The target is GNAT10, a chloroplast GCN5-related N-acetyltransferase from Arabidopsis thaliana. The site is a patch of helices, loops and strand residues carrying several basic side chains, and the binder is an antibody Fv. All structures and binding effects here are computed predictions, with nothing measured experimentally.

Target: CASTESLTSLTQNNAAEIELKYLVSQHGWDVRRLNRDDEDEIRRVSLVQAEAFHIPLALFDDFFFMFFQAEVLSALLYKLKNSPPDRYACLVAEQTSETETLSSSSVVGVVDVTAQTESSVLRYFPGVEEYLYVSGLAVSKSQRRKKMASTLLKACDVLCYLWGFKLLALRAYEDDAAARNLYSNAGYSVVETDPLWTSTWIGRKRRVLMSKRFS

Starting Fv: VH: EVQLVESGGGLVQPGGSLRLSCAASGFTFSDYWIHWVRQAPGKGLEWVAYISSSGSYTYYADSVKGRFTISADTSKNTAYLQMNSLRAEDTAVYYCAREWELPDAFDIWGQGTLVTVSS VL: DIQMTQSPSSLSASVGDRVTITCRASQSISSYLAWYQQKPGKAPKLLIYAASSLQSGVPSRFSGSRSGTDFTLTISSLQPEDFATYYCQQSYSTPYTFGQGTKVEIK

Backbone model:
Amino acid sequence: CASTESLTSLTQNNAAEIELKYLVSQHGWDVRRLNRDDEDEIRRVSLVQAEAFHIPLALFDDFFFMFFQAEVLSALLYKLKNSPPDRYACLVAEQTSETETLSSSSVVGVVDVTAQTESSVLRYFPGVEEYLYVSGLAVSKSQRRKKMASTLLKACDVLCYLWGFKLLALRAYEDDAAARNLYSNAGYSVVETDPLWTSTWIGRKRRVLMSKRFS
Amino acid sequence: EVQLVESGGGLVQPGGSLRLSCAASGFTFSDYWIHWVRQAPGKGLEWVAYISSSGSYTYYADSVKGRFTISADTSKNTAYLQMNSLRAEDTAVYYCAREWELPDAFDIWGQGTLVTVSS
Amino acid sequence: DIQMTQSPSSLSASVGDRVTITCRASQSISSYLAWYQQKPGKAPKLLIYAASSLQSGVPSRFSGSRSGTDFTLTISSLQPEDFATYYCQQSYSTPYTFGQGTKVEIK
Repeated sequence: CASTESLTSLTQNNAAEIELKYLVSQHGWDVRRLNRDDEDEIRRVSLVQAEAFHIPLALFDDFFFMFFQAEVLSALLYKLKNSPPDRYACLVAEQTSETETLSSSSVVGVVDVTAQTESSVLRYFPGVEEYLYVSGLAVSKSQRRKKMASTLLKACDVLCYLWGFKLLALRAYEDDAAARNLYSNAGYSVVETDPLWTSTWIGRKRRVLMSKRFS
Repeated sequence: EVQLVESGGGLVQPGGSLRLSCAASGFTFSDYWIHWVRQAPGKGLEWVAYISSSGSYTYYADSVKGRFTISADTSKNTAYLQMNSLRAEDTAVYYCAREWELPDAFDIWGQGTLVTVSS
Repeated sequence: DIQMTQSPSSLSASVGDRVTITCRASQSISSYLAWYQQKPGKAPKLLIYAASSLQSGVPSRFSGSRSGTDFTLTISSLQPEDFATYYCQQSYSTPYTFGQGTKVEIK
């Protein structure tokens, strides 16, 4: 009874539970929340995420990709099932519907936004009790310079404002100049770089914590 | 060395047509979005239209939608603004400007070309 | 459409003065605001992007700041070449819109 029949029950006063509305529509991109009741869309989103973050292997890559996608899908389903609608959103970008393809829109970009209280972030922001964490920004290389990533980031700003948070945070790899420039130009500032020993001791790339404050 | 040069402005009667060109040099044209911004004599700046770096997406201000068409020829590093059904209020200096994906700002502008619509 | 309201519309100042120009957005635009300088007969020149980031080649006496929907361009010590008209521009949402301009004149 919470489906289409609830349209007359004043669902307009709860933006997080109302019909899918575009948070941002510009530059040929429409950004909205993932429809948690649409199983095909959830699978499409998991594929976009898996393709963006999969590390190709020389042998048996198709086999390992299938397992990686299954793990991505499982994680997405878990977050959708177990998160309140005002504390987690998977934002999806799709090309603005042209007249010739009204019924064939597809998701081509995604980003996750999660309310968090991790001390590893909060220790830099006295008086802040929680923040929104931006993760999993996935945009294919063929969509670069088409403003999809920037439109997804603008949608994160809208959501931060709508949910009443004052802080957005994310992490980017130190050596990923393109990502760091993207976030910096979107108004994010470096807060902290992972300690030097994490790159030499555990063999991992160092990350920078970046944040964006609202008022 | 990085520059944009507008051309094609002039005097035209109301209802007439004119095509402006924006020639780019010193940078990779296909990496940037191209915008047209106009300024009526003694007035402020008004955004007119843009075309995406690939040429696949365009967007127009309501004041010119349906009358103006923006296009690009990447082989010539040139953007165009076709202006039809011109009105007196379209009289302005027309600038082209480039934009990188972010910070959504116009870092290079042309010198402008004057369009005068008068009977 | 997002309206950008600049104040003042004009001001008179002397070389060496601290000059402040304000731009207010009709809704939240996050940090998606740029400042331009325009001299008579010339194209605008980008000064500040992303509300507070200084464009390459722009003197450090220019700075930008944001407080909510209010944005400020500050010239810490006005120079003879700074007499011009200044515009803010939001890039948060299409159509992009400009403030009406602030003319800075010699006192």

Numbering is sequential along each chain, and residues without a heavy-chain or light-chain label belong to the target. The baseline is the best design so far.

## Step 1: CDR-H1 and CDR-L3

Heavy-chain W33Y comes with light-chain S91Y/S93D. The tryptophan lies against H27, K146 and K147 and hydrogen-bonds to the R145 backbone, while the serines graze K154 and Q26, respectively.

Given these swaps, binding is expected to fall far short of the baseline. No reliable pose emerges, so contacts cannot explain why.

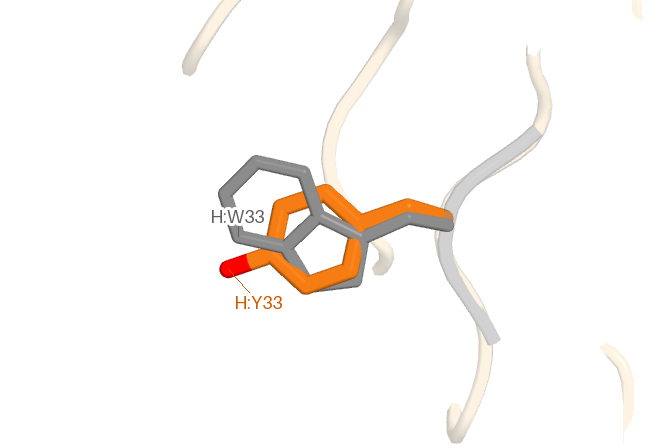
Heavy-chain W33Y, with the old binder overlaid on the new pose (old side chain gray, new orange) and no target residue, otherwise blue, near enough to draw. Only one of the repeated predictions is pictured each time, with dashes for its possible hydrogen bonds; the text counts only contacts that most of the models share.

## Step 2: Two aromatic replacements

In heavy-chain W33Y/L102F, the same tryptophan changes along with a CDR-H3 leucine resting on L182.

This variant is a drop, predicted to bind far worse. Its placement is too uncertain to show how either ring fits.

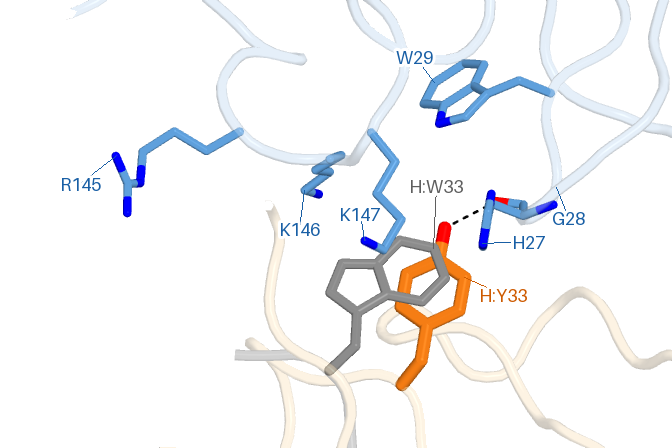
Heavy-chain W33Y beside target H27, G28, W29 and R145 to K147.

## Step 3: Tyrosine and a shorter acid

Heavy-chain W33Y/E101D pairs the tyrosine with a change to the glutamate that contacts R145 and K147 and hydrogen-bonds to the R145 backbone.

By the model's reckoning, this is a far weaker binder than the baseline, again without a dependable pose.

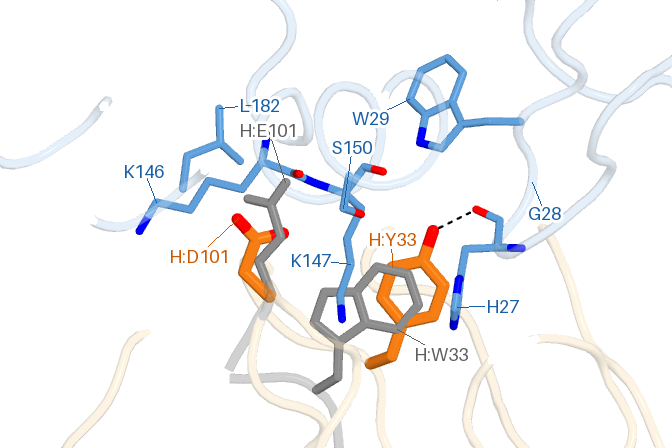
Heavy-chain W33Y/E101D near target H27, K146, K147, S150 and L182.

## Step 4: CDR-H1 and CDR-H2

Heavy-chain W33Y/S52Y replaces the tryptophan and a serine with no lasting target contact.

With this pair, the modelled complex seems far more loosely bound and has no clear pose. Suspicion falls on heavy-chain W33Y, common to every step so far, but it has not been tested alone.

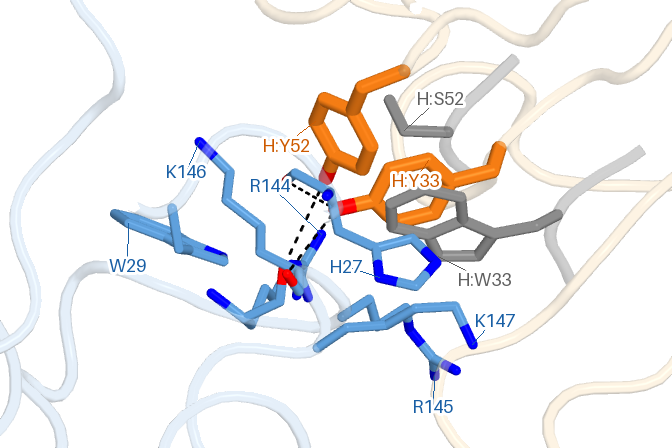
Heavy-chain W33Y/S52Y with target H27, W29 and R144 to K147.

## Step 5: Two aspartates

Heavy-chain S54D/E101D changes a serine that brushes K146 and the glutamate lying against R145 and K147.

Given this pair, the variant is expected to surpass the baseline in binding, and both swaps carry forward. Heavy-chain D54 forms a salt bridge with K146. Heavy-chain D101 keeps both neighbours but hydrogen-bonds to the backbone of K147 instead of R145. An extra acid plausibly suits this basic loop, though either swap could be responsible.

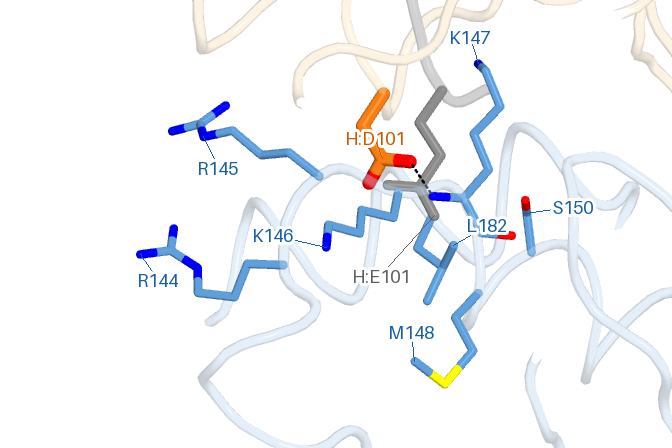
Heavy-chain E101D with target R144 to M148, S150 and L182.

## Step 6: CDR-H3 and two light-chain loops

Heavy-chain P103N joins light-chain Y32M/S93H. The proline skims N185, the tyrosine rests against K154, N185 and A186, and the serine just reaches Q26.

This one is a drop, with weaker predicted binding. The histidine settles against Q26, but the methionine misses A186 and the asparagine adds no contact. Heavy-chain packing against R145 and K146 also thins, which may explain the loss.

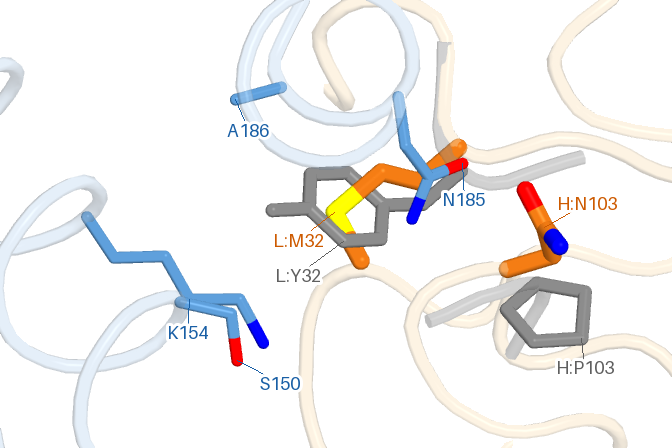
Light-chain Y32M and heavy-chain P103N near target S150, K154, N185 and A186.

## Step 7: Smaller polar side chains

The swaps are heavy-chain W33S/Y50T and light-chain Y32T/Y96H. Heavy-chain W33, heavy-chain Y50 and light-chain Y96 all meet H27, with the tryptophan also holding the basic loop. Light-chain Y32 covers K154, N185 and A186.

The model rates this a far weaker binder and gives no trustworthy pose. Removing so much aromatic surface at once probably leaves too little packing.

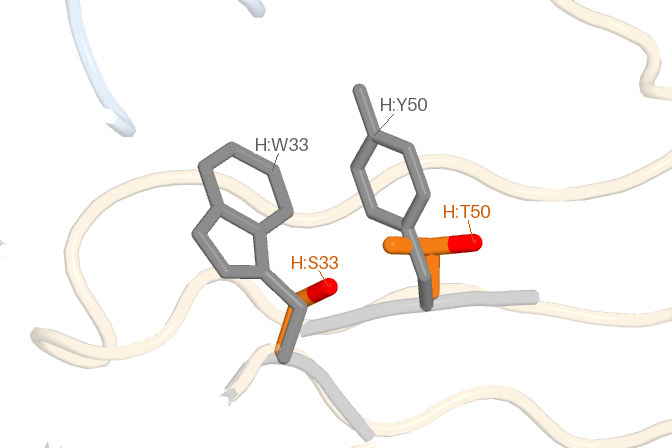
Heavy-chain W33S/Y50T, with the old binder overlaid on the new pose and no target residue close enough to draw.

## Step 8: Aromatics on both chains

Heavy-chain W33Y/D54S/Y59S comes with light-chain Y92W. Heavy-chain W33 spans H27 and the basic loop, heavy-chain D54 pairs with K146, and heavy-chain Y59 has no steady partner. Light-chain Y92 touches K154, and its backbone hydrogen-bonds to Q26 and K154.

With these swaps, the modelled complex seems more tightly bound, making this the baseline. The pose shifts. Light-chain W92 keeps the backbone bonds and extends across D157, V158 and Y161. Heavy-chain Y33 contacts H27 and K147 and hydrogen-bonds to the H27 backbone, while the salt bridges to R145 and K146 disappear.

This design differs from step 3 only by heavy-chain Y59S and light-chain Y92W, so heavy-chain Y33 is acceptable in some settings. The larger indole's reach along the helix is the likeliest reason, although it is not isolated.

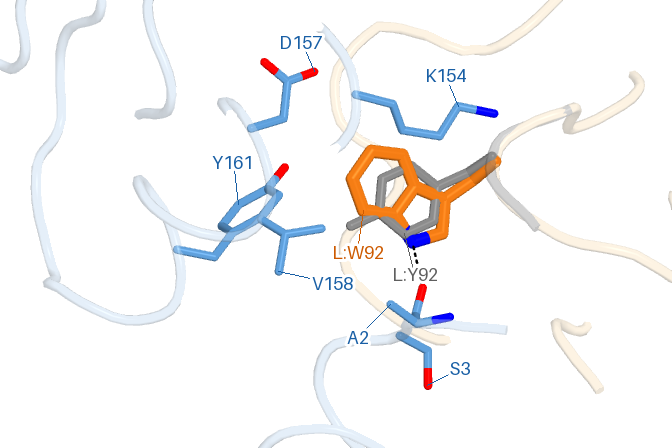
Light-chain Y92W, with the old binder overlaid on the new pose, near target K154, D157, V158 and Y161.

## Step 9: A ring, an acid and an amide

Heavy-chain S52Y/D104E joins light-chain A34N. The aspartate forms salt bridges with K147 and K154, while the serine and alanine have no steady target contact.

Given all three, binding is expected to roughly equal the baseline, which stays. The glutamate keeps both bridges and the tyrosine meets R145 and K146. However, heavy-chain Y33 leaves H27 and bonds to the R145 backbone, so gains and losses may cancel.

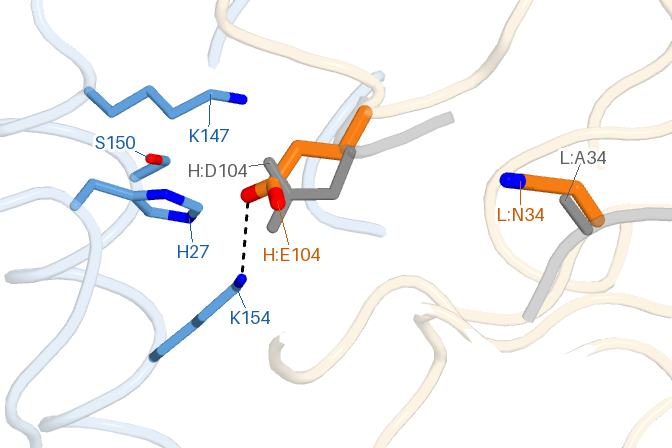
Heavy-chain D104E and light-chain A34N with target H27, K147, S150 and K154.

## Step 10: The ring and the amide

Heavy-chain S52Y and light-chain A34N replace only the two residues lacking steady contacts.

The prediction is no real gain or loss in binding, so neither is kept. The new tyrosine hydrogen-bonds to R145, but heavy-chain Y57 loses its packing against H27, suggesting another trade.

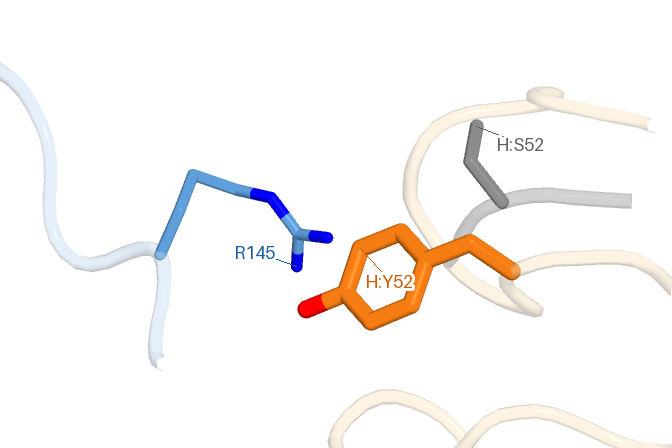
Heavy-chain S52Y beside target R145.

## Step 11: The acid and the amide

Heavy-chain D104E and light-chain A34N change the aspartate bridging K147 and K154 and the noncontacting alanine.

By the model's reckoning, this is a stronger binder, and it becomes the baseline. The glutamate retains both bridges and adds hydrogen bonds to H27 and S150, plausibly through its longer reach. The asparagine has no steady target contact but could help indirectly. Step 9 differs only by heavy-chain S52Y, which apparently cancels the pair's benefit.

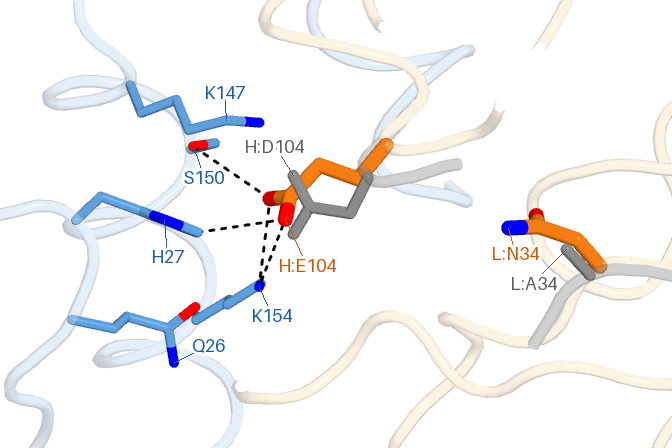
Heavy-chain D104E and light-chain A34N with target Q26, H27, K147, S150 and K154.

## Step 12: A charge in CDR-H2

Heavy-chain S52D replaces a serine that still has no regular target partner.

With this swap, the modelled complex seems about as tightly bound, and the baseline stands. The aspartate forms a salt bridge with R145, perhaps offset by contacts lost elsewhere to H27 and S150.

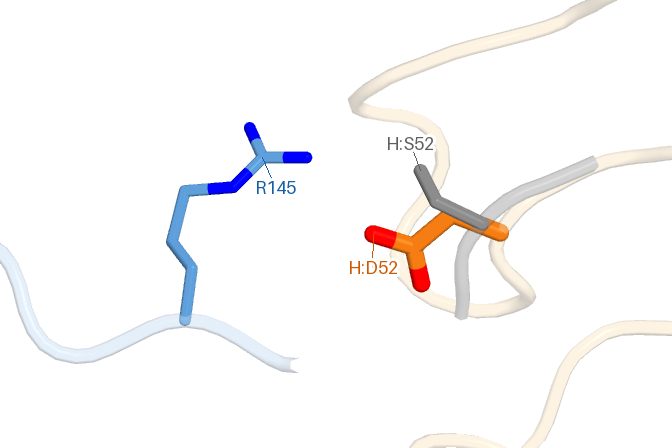
Heavy-chain S52D beside target R145.

## Step 13: An acid and a phenylalanine

Heavy-chain S59D and light-chain Y32F replace a serine without steady contacts and a tyrosine lying against K154.

Given this pair, binding is expected to roughly match the baseline, so neither carries forward. The aspartate only grazes A2. Phenylalanine preserves the K154 contact, suggesting that the ring matters more there than the hydroxyl.

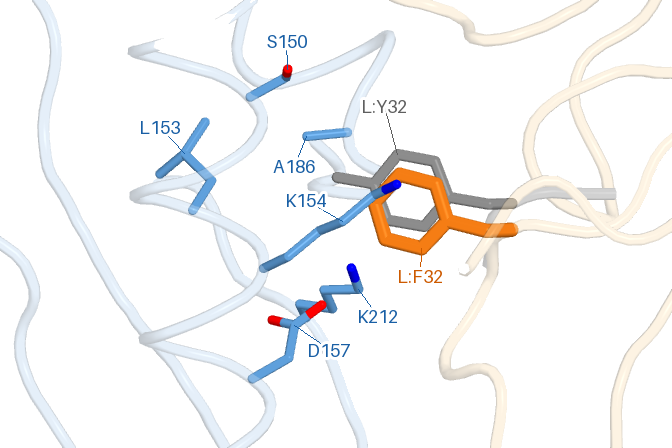
Light-chain Y32F near target K154, D157, A186 and K212.

## Step 14: An acid and a methionine

Heavy-chain S52D/L102M changes the noncontacting serine and a leucine now nestled among S150, L182, N185 and A186, its backbone hydrogen-bonded to N185.

Predicted binding shows no clear gain or loss, and the baseline stays. Methionine keeps the same neighbours but lacks that bond, while the aspartate only brushes R145 and K146. This spot appears to accept either nonaromatic hydrophobic side chain.

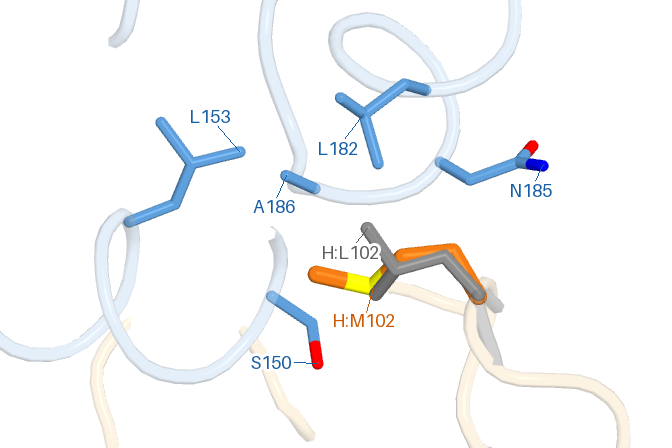
Heavy-chain L102M among target S150, L153, L182, N185 and A186.

## What this target wants

The best design comes from step 11 and is predicted to bind far better than the start. It carries heavy-chain W33Y/Y59S/E101D/D104E and light-chain A34N/Y92W.

Final Fv: VH: EVQLVESGGGLVQPGGSLRLSCAASGFTFSDYYIHWVRQAPGKGLEWVAYISSSGSYTSYADSVKGRFTISADTSKNTAYLQMNSLRAEDTAVYYCAREWDLPEAFDIWGQGTLVTVSS VL: DIQMTQSPSSLSASVGDRVTITCRASQSISSYLNWYQQKPGKAPKLLIYAASSLQSGVPSRFSGSRSGTDFTLTISSLQPEDFATYYCQQSWSTPYTFGQGTKVEIK

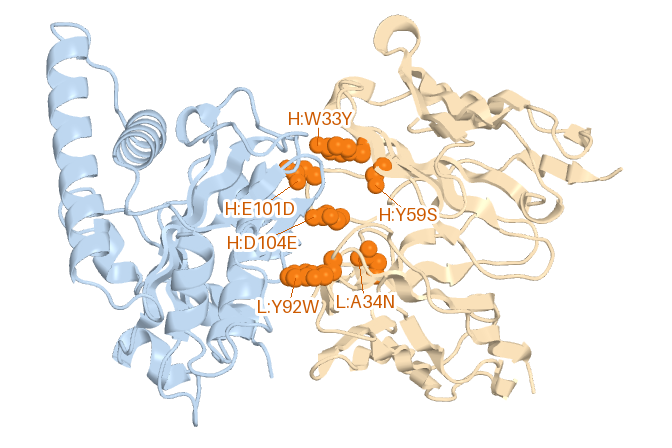
The whole final complex, with the target pale blue, the binder pale orange and side chains changed from the start as orange spheres.

The predictions favor well-placed acids facing the basic residues: heavy-chain D31 at R145, heavy-chain E99 and heavy-chain D101 at K147, and heavy-chain E104 between K147 and K154.

They also favor aromatic cover, with heavy-chain Y33 on the basic loop and heavy-chain tyrosines 50 and 57 around H27. Light-chain W92 lies along K154, D157 and V158, and light-chain position 32 takes tyrosine or phenylalanine. Heavy-chain position 102 suits leucine or methionine against L182 and A186.

The predictions argue against stripping several aromatics together, or using heavy-chain Y33 without the accompanying heavy-chain Y59S and light-chain Y92W. Reaching for R145 from heavy-chain position 52 brings no net predicted gain, and tends to cost contacts with H27.